# Mutating a minibinder against an Enterovirga phasin

Target, a phasin protein from Enterovirga: MVNLDSFTKLSREGADAALKSFTALSTGAQAVTSESVDYVKRSFEAGQKASEQLLGAKTLDVAMQIQGDYLRSSYEGLVAQTAKMGQLAVSVAKDAAAPLETLMAKPTVS

Starting design, an 84-residue minibinder: SEVTEILKGFLEYFEEKGDPGAETAAEIVEVALEILEEADSPESQAIAADLGMPAVNHYAFYLTVKRILNGEDDDDEEEKKNNN

The predicted pose of the binder on its target:
């Protein structure tokens, strides 16, 4: 039979942990979304700039330089973005898990 | 997603053009769309955009190389003349 005081305290601690975990996930989701939108914008702008430079190129050497620089920058940007998103996902997971780990580490309050 | 709709627009444009450069660009866009079909997450959208924009750039490169090598079919003041 569950003591009323113990049940009330456990329920409050559970609700607090859930709220904190949800807040961390919500903040993390906003960060992931904001960074992804920024990357898409940067990728679009870089492609448009390279395309405009190509249309103005007068020699094959210049055209190949522009294209090579663009492709290299795009690859480097993709690698950096992937690493950044991985680091962000780990950070979000740790922040969301911390309140739950604290709750789960406690025995039933007596 | 918005990225999906933008890429579909590029694909339709390249299929309408039909030249060899547009066919290659369309193939690249199709790969980007497959990535989004597997997962439409913010990270997948970023990767797909970073593949899709090179498709547009490839078409610009195709047109530029064609113009330079052909000496601009409709006009003769271009690349060769710039050597003055």
């Amino acid at each position: 039979m569950v003591n009323l005081d113990s049940f009330t305290k456990l329920s409050r601690e559970g609700a607090d942990a859930a709220l904190k975990s949800f807040t961390a996930l919500s903040t993390g989701a906003q960060a992931v979304t904001s960074e992804s939108v920024d990357y898409v914008k940067r990728s679009f702008e870089a492609g448009q700039k390279a395309s405009e430079q190509l249309l103005g190129a007068k020699t094959l050497d210049v055209a190949m330089q522009i294209q090579g620089d663009y492709l290299r920058s795009s690859y480097e940007g993709l690698v950096a973005q992937t690493a950044k998103m991985g680091q962000l996902a780990v950070s979000v997971a740790k922040d969301a898990a911390a309140p739950l780990e604290t709750l789960m580490a406690k025995p039933t309050v007596s | 997603s918005e990225v999906t709709e933008i890429l579909k627009g590029f694909l339709e444009y390249f299929e309408e053009k039909g030249d060899p450069g547009a066919e290659t660009a369309a193939e690249i866009v199709e790969v980007a769309l497959e990535i989004l079909e597997e997962a439409d997450s913010p990270e997948s959208q970023a990767i797909a955009a970073d593949l899709g924009m090179p498709a547009v750039n490839h078409y610009a490169f195709y047109l530029t190389v064609k113009r330079i090598l052909n000496g601009e079919d409709d006009d003769d003041e271009e690349e060769k003349k710039n050597n003055n």

The site is largely helical. It runs along target Tyr39, Val40, Phe44 and Leu54, turns through a loop at Ala57 to Thr59, and continues along the next target helix past Leu60, Gln67 and Tyr70. The binder meets it mainly with its third helix. Structures and outcomes alike are computed here, with nothing measured experimentally.

All mutations are in the binder. Each trial is compared with the working design, the best so far, which is initially the starting sequence.

## 1. p.Phe61Asn and p.Thr64Leu

With p.Phe61Asn and p.Thr64Leu, predicted affinity falls. Binder Phe61 normally rests against target Leu54, Ala63, Met64 and Gln67, while binder Thr64 hydrogen-bonds to the backbone of that same leucine. The variant cannot be placed reliably, but it gives up both a broad ring and a hydroxyl, and either loss could matter.

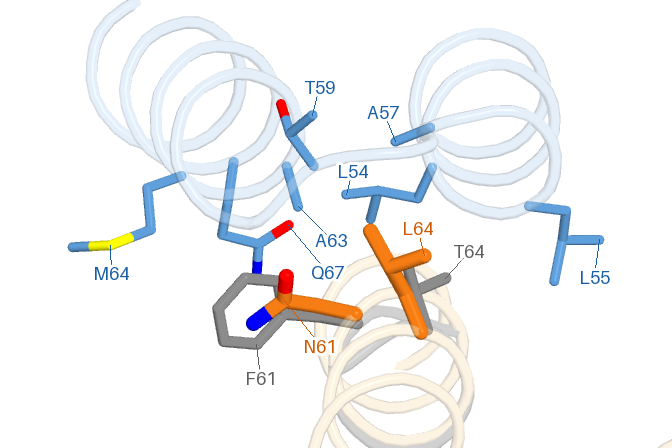
Mutations p.Phe61Asn and p.Thr64Leu are overlaid on the earlier pose, with old side chains gray, new ones orange and target residues, including Leu54 and Met64, blue. Each close-up shows one of several predicted models, with close polar atoms joined by dashes; the text follows the consensus of the predictions, so the two can differ.

## 2. p.Val65Phe

The mutation p.Val65Phe leaves predicted affinity about level. Both side chains lean on target Leu60, and the larger ring finds no additional partner, so valine stays.

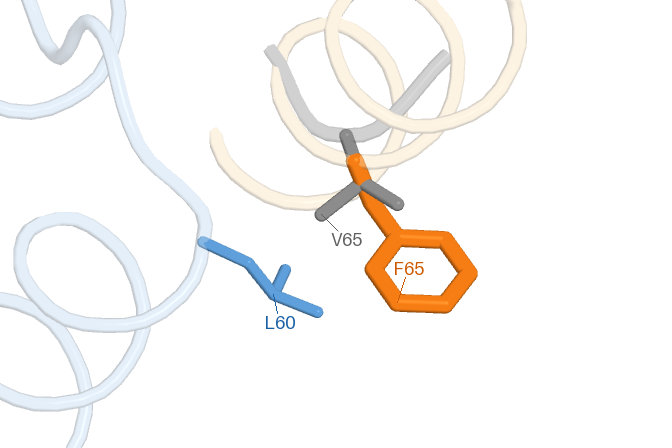
Mutation p.Val65Phe is shown beside target Leu60.

## 3. p.Thr64Glu

On introducing p.Thr64Glu, predicted affinity falls sharply. Threonine both touches target Leu54 and bonds to its backbone. No dependable pose emerges for glutamate, but a longer, charged side chain that cannot donate a hydrogen bond probably suits this spot poorly.

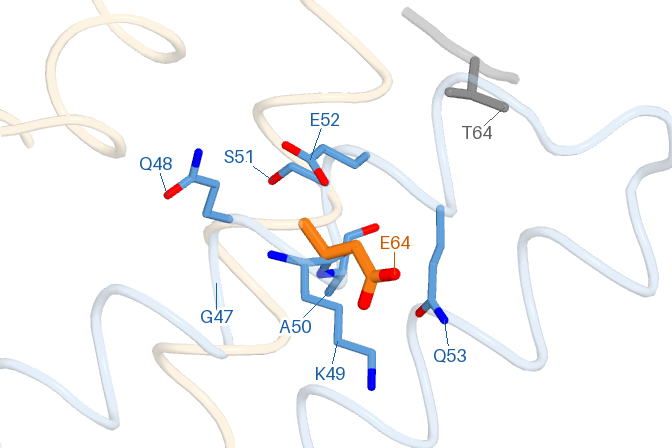
Mutation p.Thr64Glu is overlaid on the earlier pose, with target Gly47 through Gln53.

## 4. p.Phe10Leu and p.Asp50Glu

Pairing p.Phe10Leu with p.Asp50Glu lowers predicted affinity. Binder Asp50 hydrogen-bonds to target Tyr39, whereas binder Phe10, in the first helix, has no consistent target partner. An extra methylene might misplace the carboxylate, or leucine might disturb the binder's own packing; the uncertain pose cannot settle this.

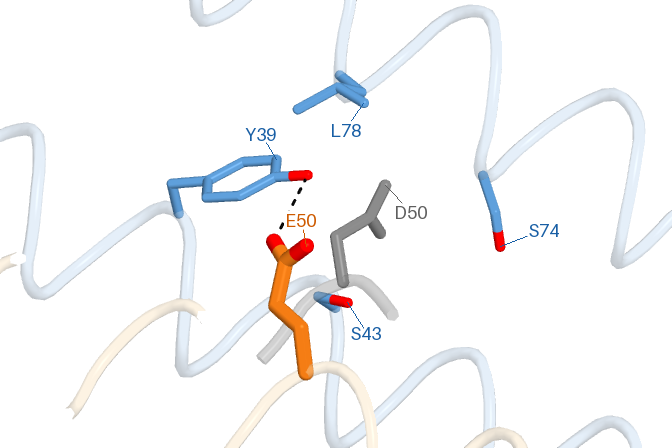
Mutation p.Asp50Glu appears with target Tyr39, Ser43, Ser74 and Leu78.

## 5. p.Pro42Ser

With p.Pro42Ser, predicted affinity falls. The proline only grazes target Thr33 and Ser36, and the variant has no clear placement, so contacts do not explain the loss. Proline's rigidity may help shape this end of the third helix.

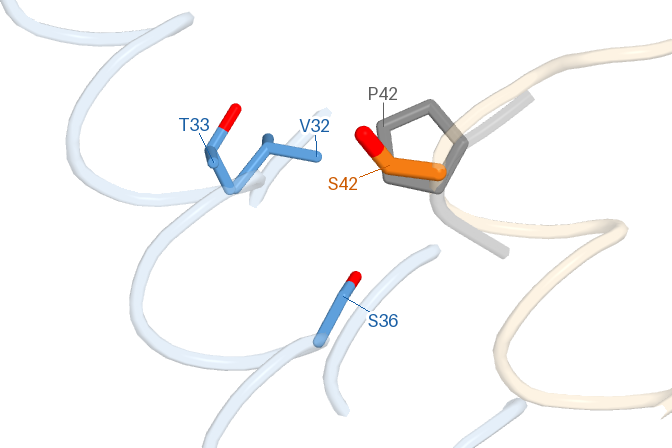
Mutation p.Pro42Ser is superposed on the earlier pose near target Val32, Thr33 and Ser36.

## 6. p.Phe61Met and p.Thr64Trp

Together, p.Phe61Met and p.Thr64Trp bring a steep fall in predicted affinity. A flexible chain replaces the ring beside target Leu54 and Met64, and a bulky indole replaces the small backbone-bonding threonine. Crowding is plausible, although the new contacts are unresolved and neither mutation is isolated.

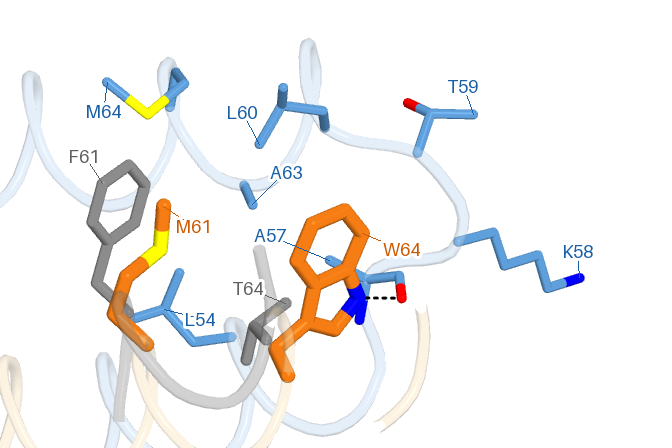
Mutations p.Phe61Met and p.Thr64Trp appear with target residues including Leu54, Leu60 and Met64.

## 7. p.Glu43Asn and p.Asn57Asp

When p.Glu43Asn accompanies p.Asn57Asp, predicted affinity falls a long way. Binder Glu43 merely brushes target Ser36, but binder Asn57 hydrogen-bonds to target Gln67 and lies against Tyr70. Aspartate removes the amide donor and adds charge, a possible cause that a double mutant without a settled pose cannot establish.

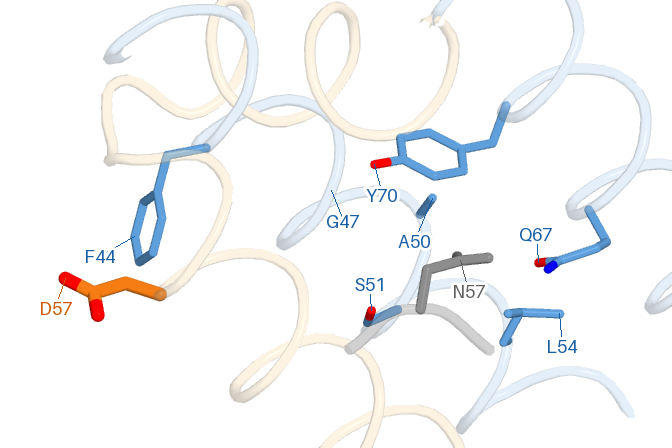
Mutation p.Asn57Asp is overlaid on the earlier pose among target residues including Gln67 and Tyr70.

## 8. p.Pro42Lys and p.Asp50Asn

Combining p.Pro42Lys and p.Asp50Asn makes predicted affinity fall. The lightly contacting proline goes, and the partner of target Tyr39 loses its charge. An amide may accept the tyrosine's hydrogen bond less well, but the pose is uncertain, and trial 5 shows that replacing the proline alone can be costly.

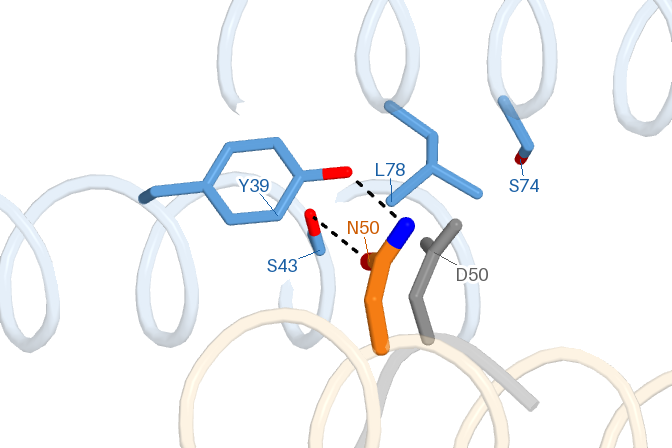
Mutation p.Asp50Asn is drawn with target Tyr39, Ser43, Ser74 and Leu78.

## 9. p.Gln45Val and p.Phe61Asn

After p.Gln45Val and p.Phe61Asn, predicted affinity falls. Binder Gln45 hardly reaches target Val40, while binder Phe61 covers a mostly nonpolar patch. No reliable pose results, but asparagine at position 61 also features in trial 1, making the missing ring the likelier cause.

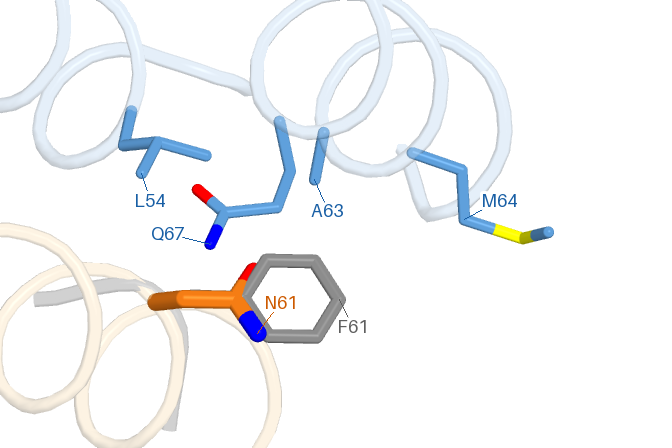
Mutation p.Phe61Asn is shown with target Leu54, Ala63, Met64 and Gln67.

## 10. p.Asn57His

The single mutation p.Asn57His lowers predicted affinity. Histidine can form hydrogen bonds, but its ring may not reproduce the amide's fit against target Gln67 and Tyr70. That remains an inference, since its own contacts are undetermined.

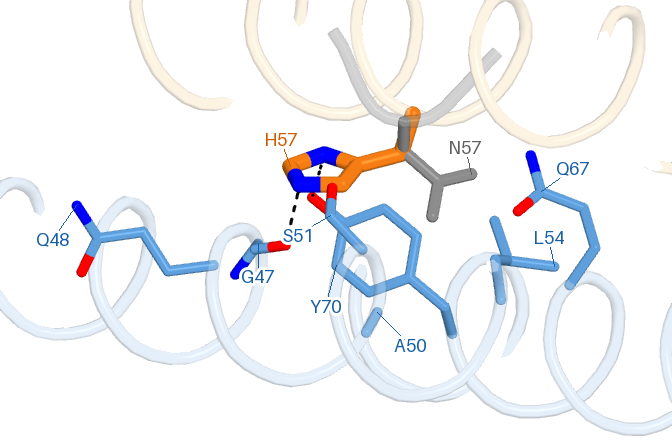
Mutation p.Asn57His appears among target residues including Ser51, Gln67 and Tyr70.

## 11. p.Ala46Ile and p.Asp50Leu

With p.Ala46Ile and p.Asp50Leu, predicted affinity is essentially unchanged. The binder shifts: its Ile46 meets target Thr33 and Ser36, where alanine only skimmed Tyr39 and Val40. Binder Leu50 touches target Tyr39 and Val40 without the old hydrogen bond, and binder Ala49 leaves target Val40. New packing seems to offset the losses, and neither mutation is kept.

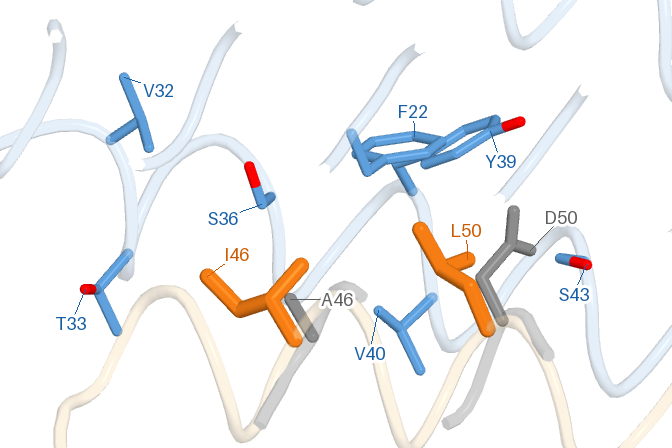
Mutations p.Ala46Ile and p.Asp50Leu are shown near target Thr33, Ser36, Tyr39 and Val40, with the old binder overlaid on the new pose.

## 12. p.Ile68Leu

Making p.Ile68Leu scarcely moves predicted affinity. Leucine retains the contacts with target loop residues Lys58 and Thr59 and adds Leu60. Either aliphatic shape seems acceptable, and the working design keeps isoleucine.

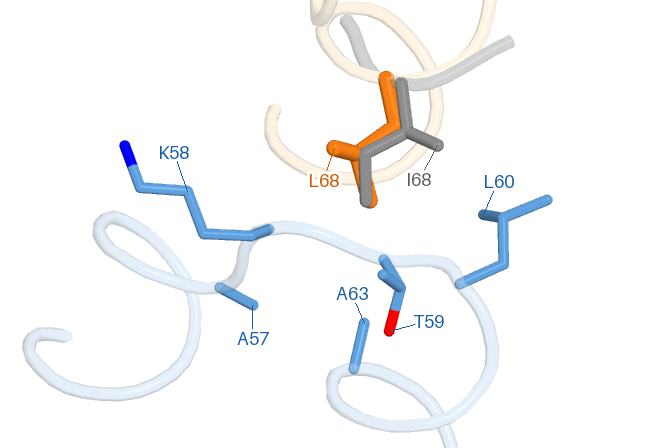
Mutation p.Ile68Leu is drawn with target Ala57 through Leu60 and Ala63.

## 13. p.Glu43Gln

Under p.Glu43Gln, predicted affinity holds roughly steady. A glancing contact with target Ser36 gives way to packing against target Val32. The negative charge appears dispensable, but the mutation is not carried forward.

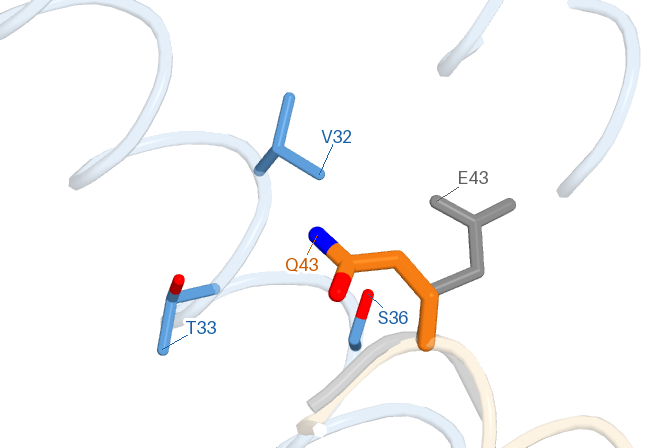
Mutation p.Glu43Gln appears near target Val32, Thr33 and Ser36, with the old binder superposed on the new pose.

## 14. p.Phe61Tyr

With p.Phe61Tyr, predicted affinity rises. Tyrosine keeps an aromatic ring against target Leu54, Ala63 and Gln67 but loses Met64 and shows no new hydrogen bond, so the contacts do not explain the gain. This variant becomes the working design.

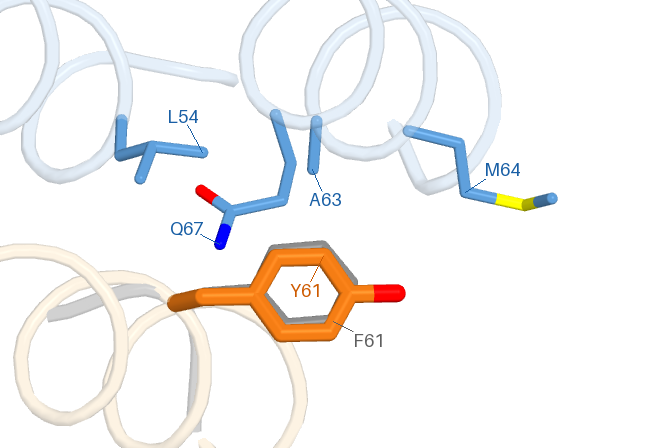
Mutation p.Phe61Tyr is shown beside target Leu54, Ala63, Met64 and Gln67.

## 15. p.Pro54Ile and p.Tyr61Phe

Applying p.Pro54Ile and p.Tyr61Phe makes predicted affinity rise sharply. Binder Pro54 only grazes target Tyr70, whereas isoleucine settles against target Leu71; the restored phenylalanine regains target Met64. Binder Pro42, Ala46 and Ile47 gain target Val32, Tyr39 and Leu78, respectively, while binder Val3 and Pro42 lose target Phe44 and Thr33.

Both mutations enter the working design. It now differs from the start only by p.Pro54Ile, yet has far higher predicted affinity, which isolates that mutation's benefit. Isoleucine probably supplies useful hydrophobic surface, and removing a mid-helix proline may also let the helix sit better along the target.

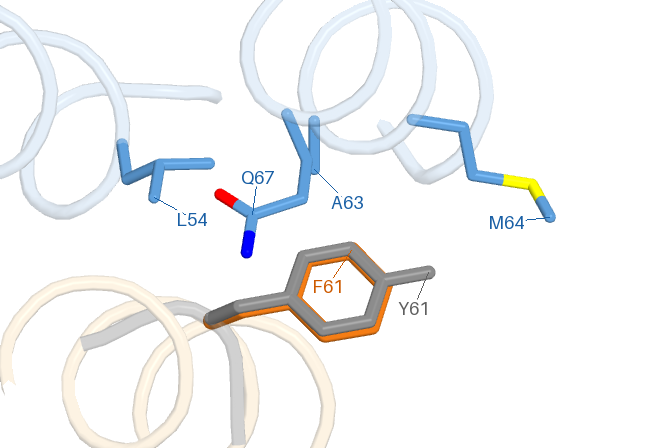
Mutation p.Tyr61Phe is shown beside target Leu54, Ala63, Met64 and Gln67.

## 16. p.Val3Lys and p.Ala60Val

Adding p.Val3Lys and p.Ala60Val lowers predicted affinity. Lysine loses the contact with target Val40, while binder Val60 keeps alanine's partners, target Ser51, Leu54 and Leu55. Other contacts rearrange: binder Ile6 and Pro42 lose target Phe44 and Val32, for example, while binder Glu43 and Asp50 gain target Met85 and Ser43. Lost first-helix packing or extra bulk at position 60 could be responsible, and neither mutation is kept.

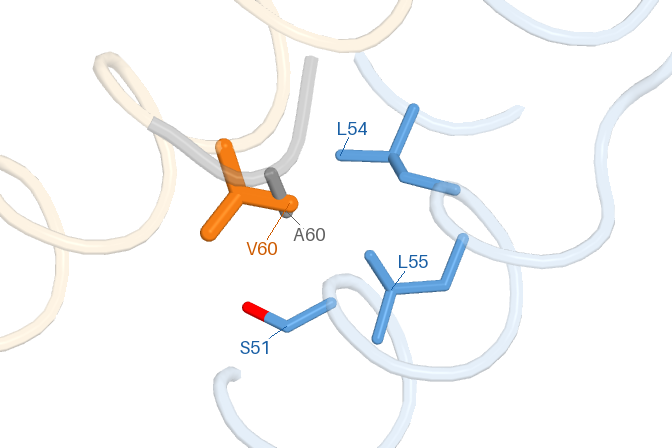
Mutation p.Ala60Val appears with target Ser51, Leu54 and Leu55.

## The resulting design and what the target wants

The best design overall comes from trial 15: SEVTEILKGFLEYFEEKGDPGAETAAEIVEVALEILEEADSPESQAIAADLGMIAVNHYAFYLTVKRILNGEDDDDEEEKKNNN

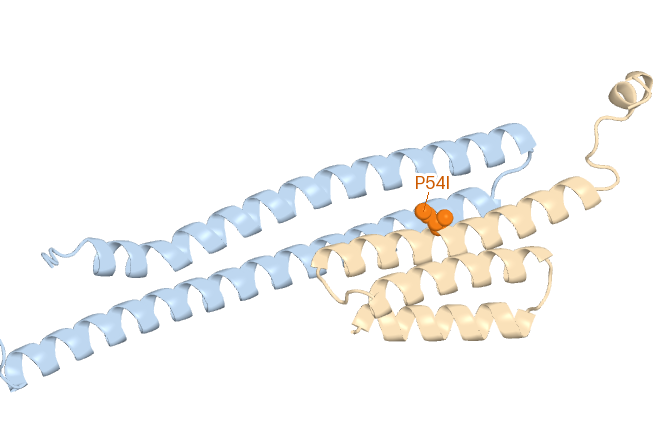
The whole complex shows the target in pale blue and the binder in pale orange, with the p.Pro54Ile side chain as orange spheres.

The predictions favor a long binder helix with a mostly hydrophobic face. They prefer isoleucine over proline at binder position 54, facing target Leu71, and an aromatic ring at 61, facing target Leu54 and Ala63. Tyrosine outperforms phenylalanine there in the starting background but is untested with binder Ile54. Nonpolar binder residues at 65 and 68 cover target Leu60 and the loop, with some freedom of shape, while binder Val3, Ile6, Ala49 and Met53 cover target Val40 and Phe44.

Among polar binder residues, the predictions favor Thr64, bonded to the target Leu54 backbone, and Asn57, against target Tyr70. Binder Asp50 bonds to target Tyr39 and Ser43 in the final model, although leucine is tolerated alongside p.Ala46Ile. The predictions argue against glutamate at binder position 64, histidine at 57 and serine for Pro42. Less certainly, because the evidence comes from paired mutations, they also disfavor losing the ring at 61 or placing charge at 3 or 57.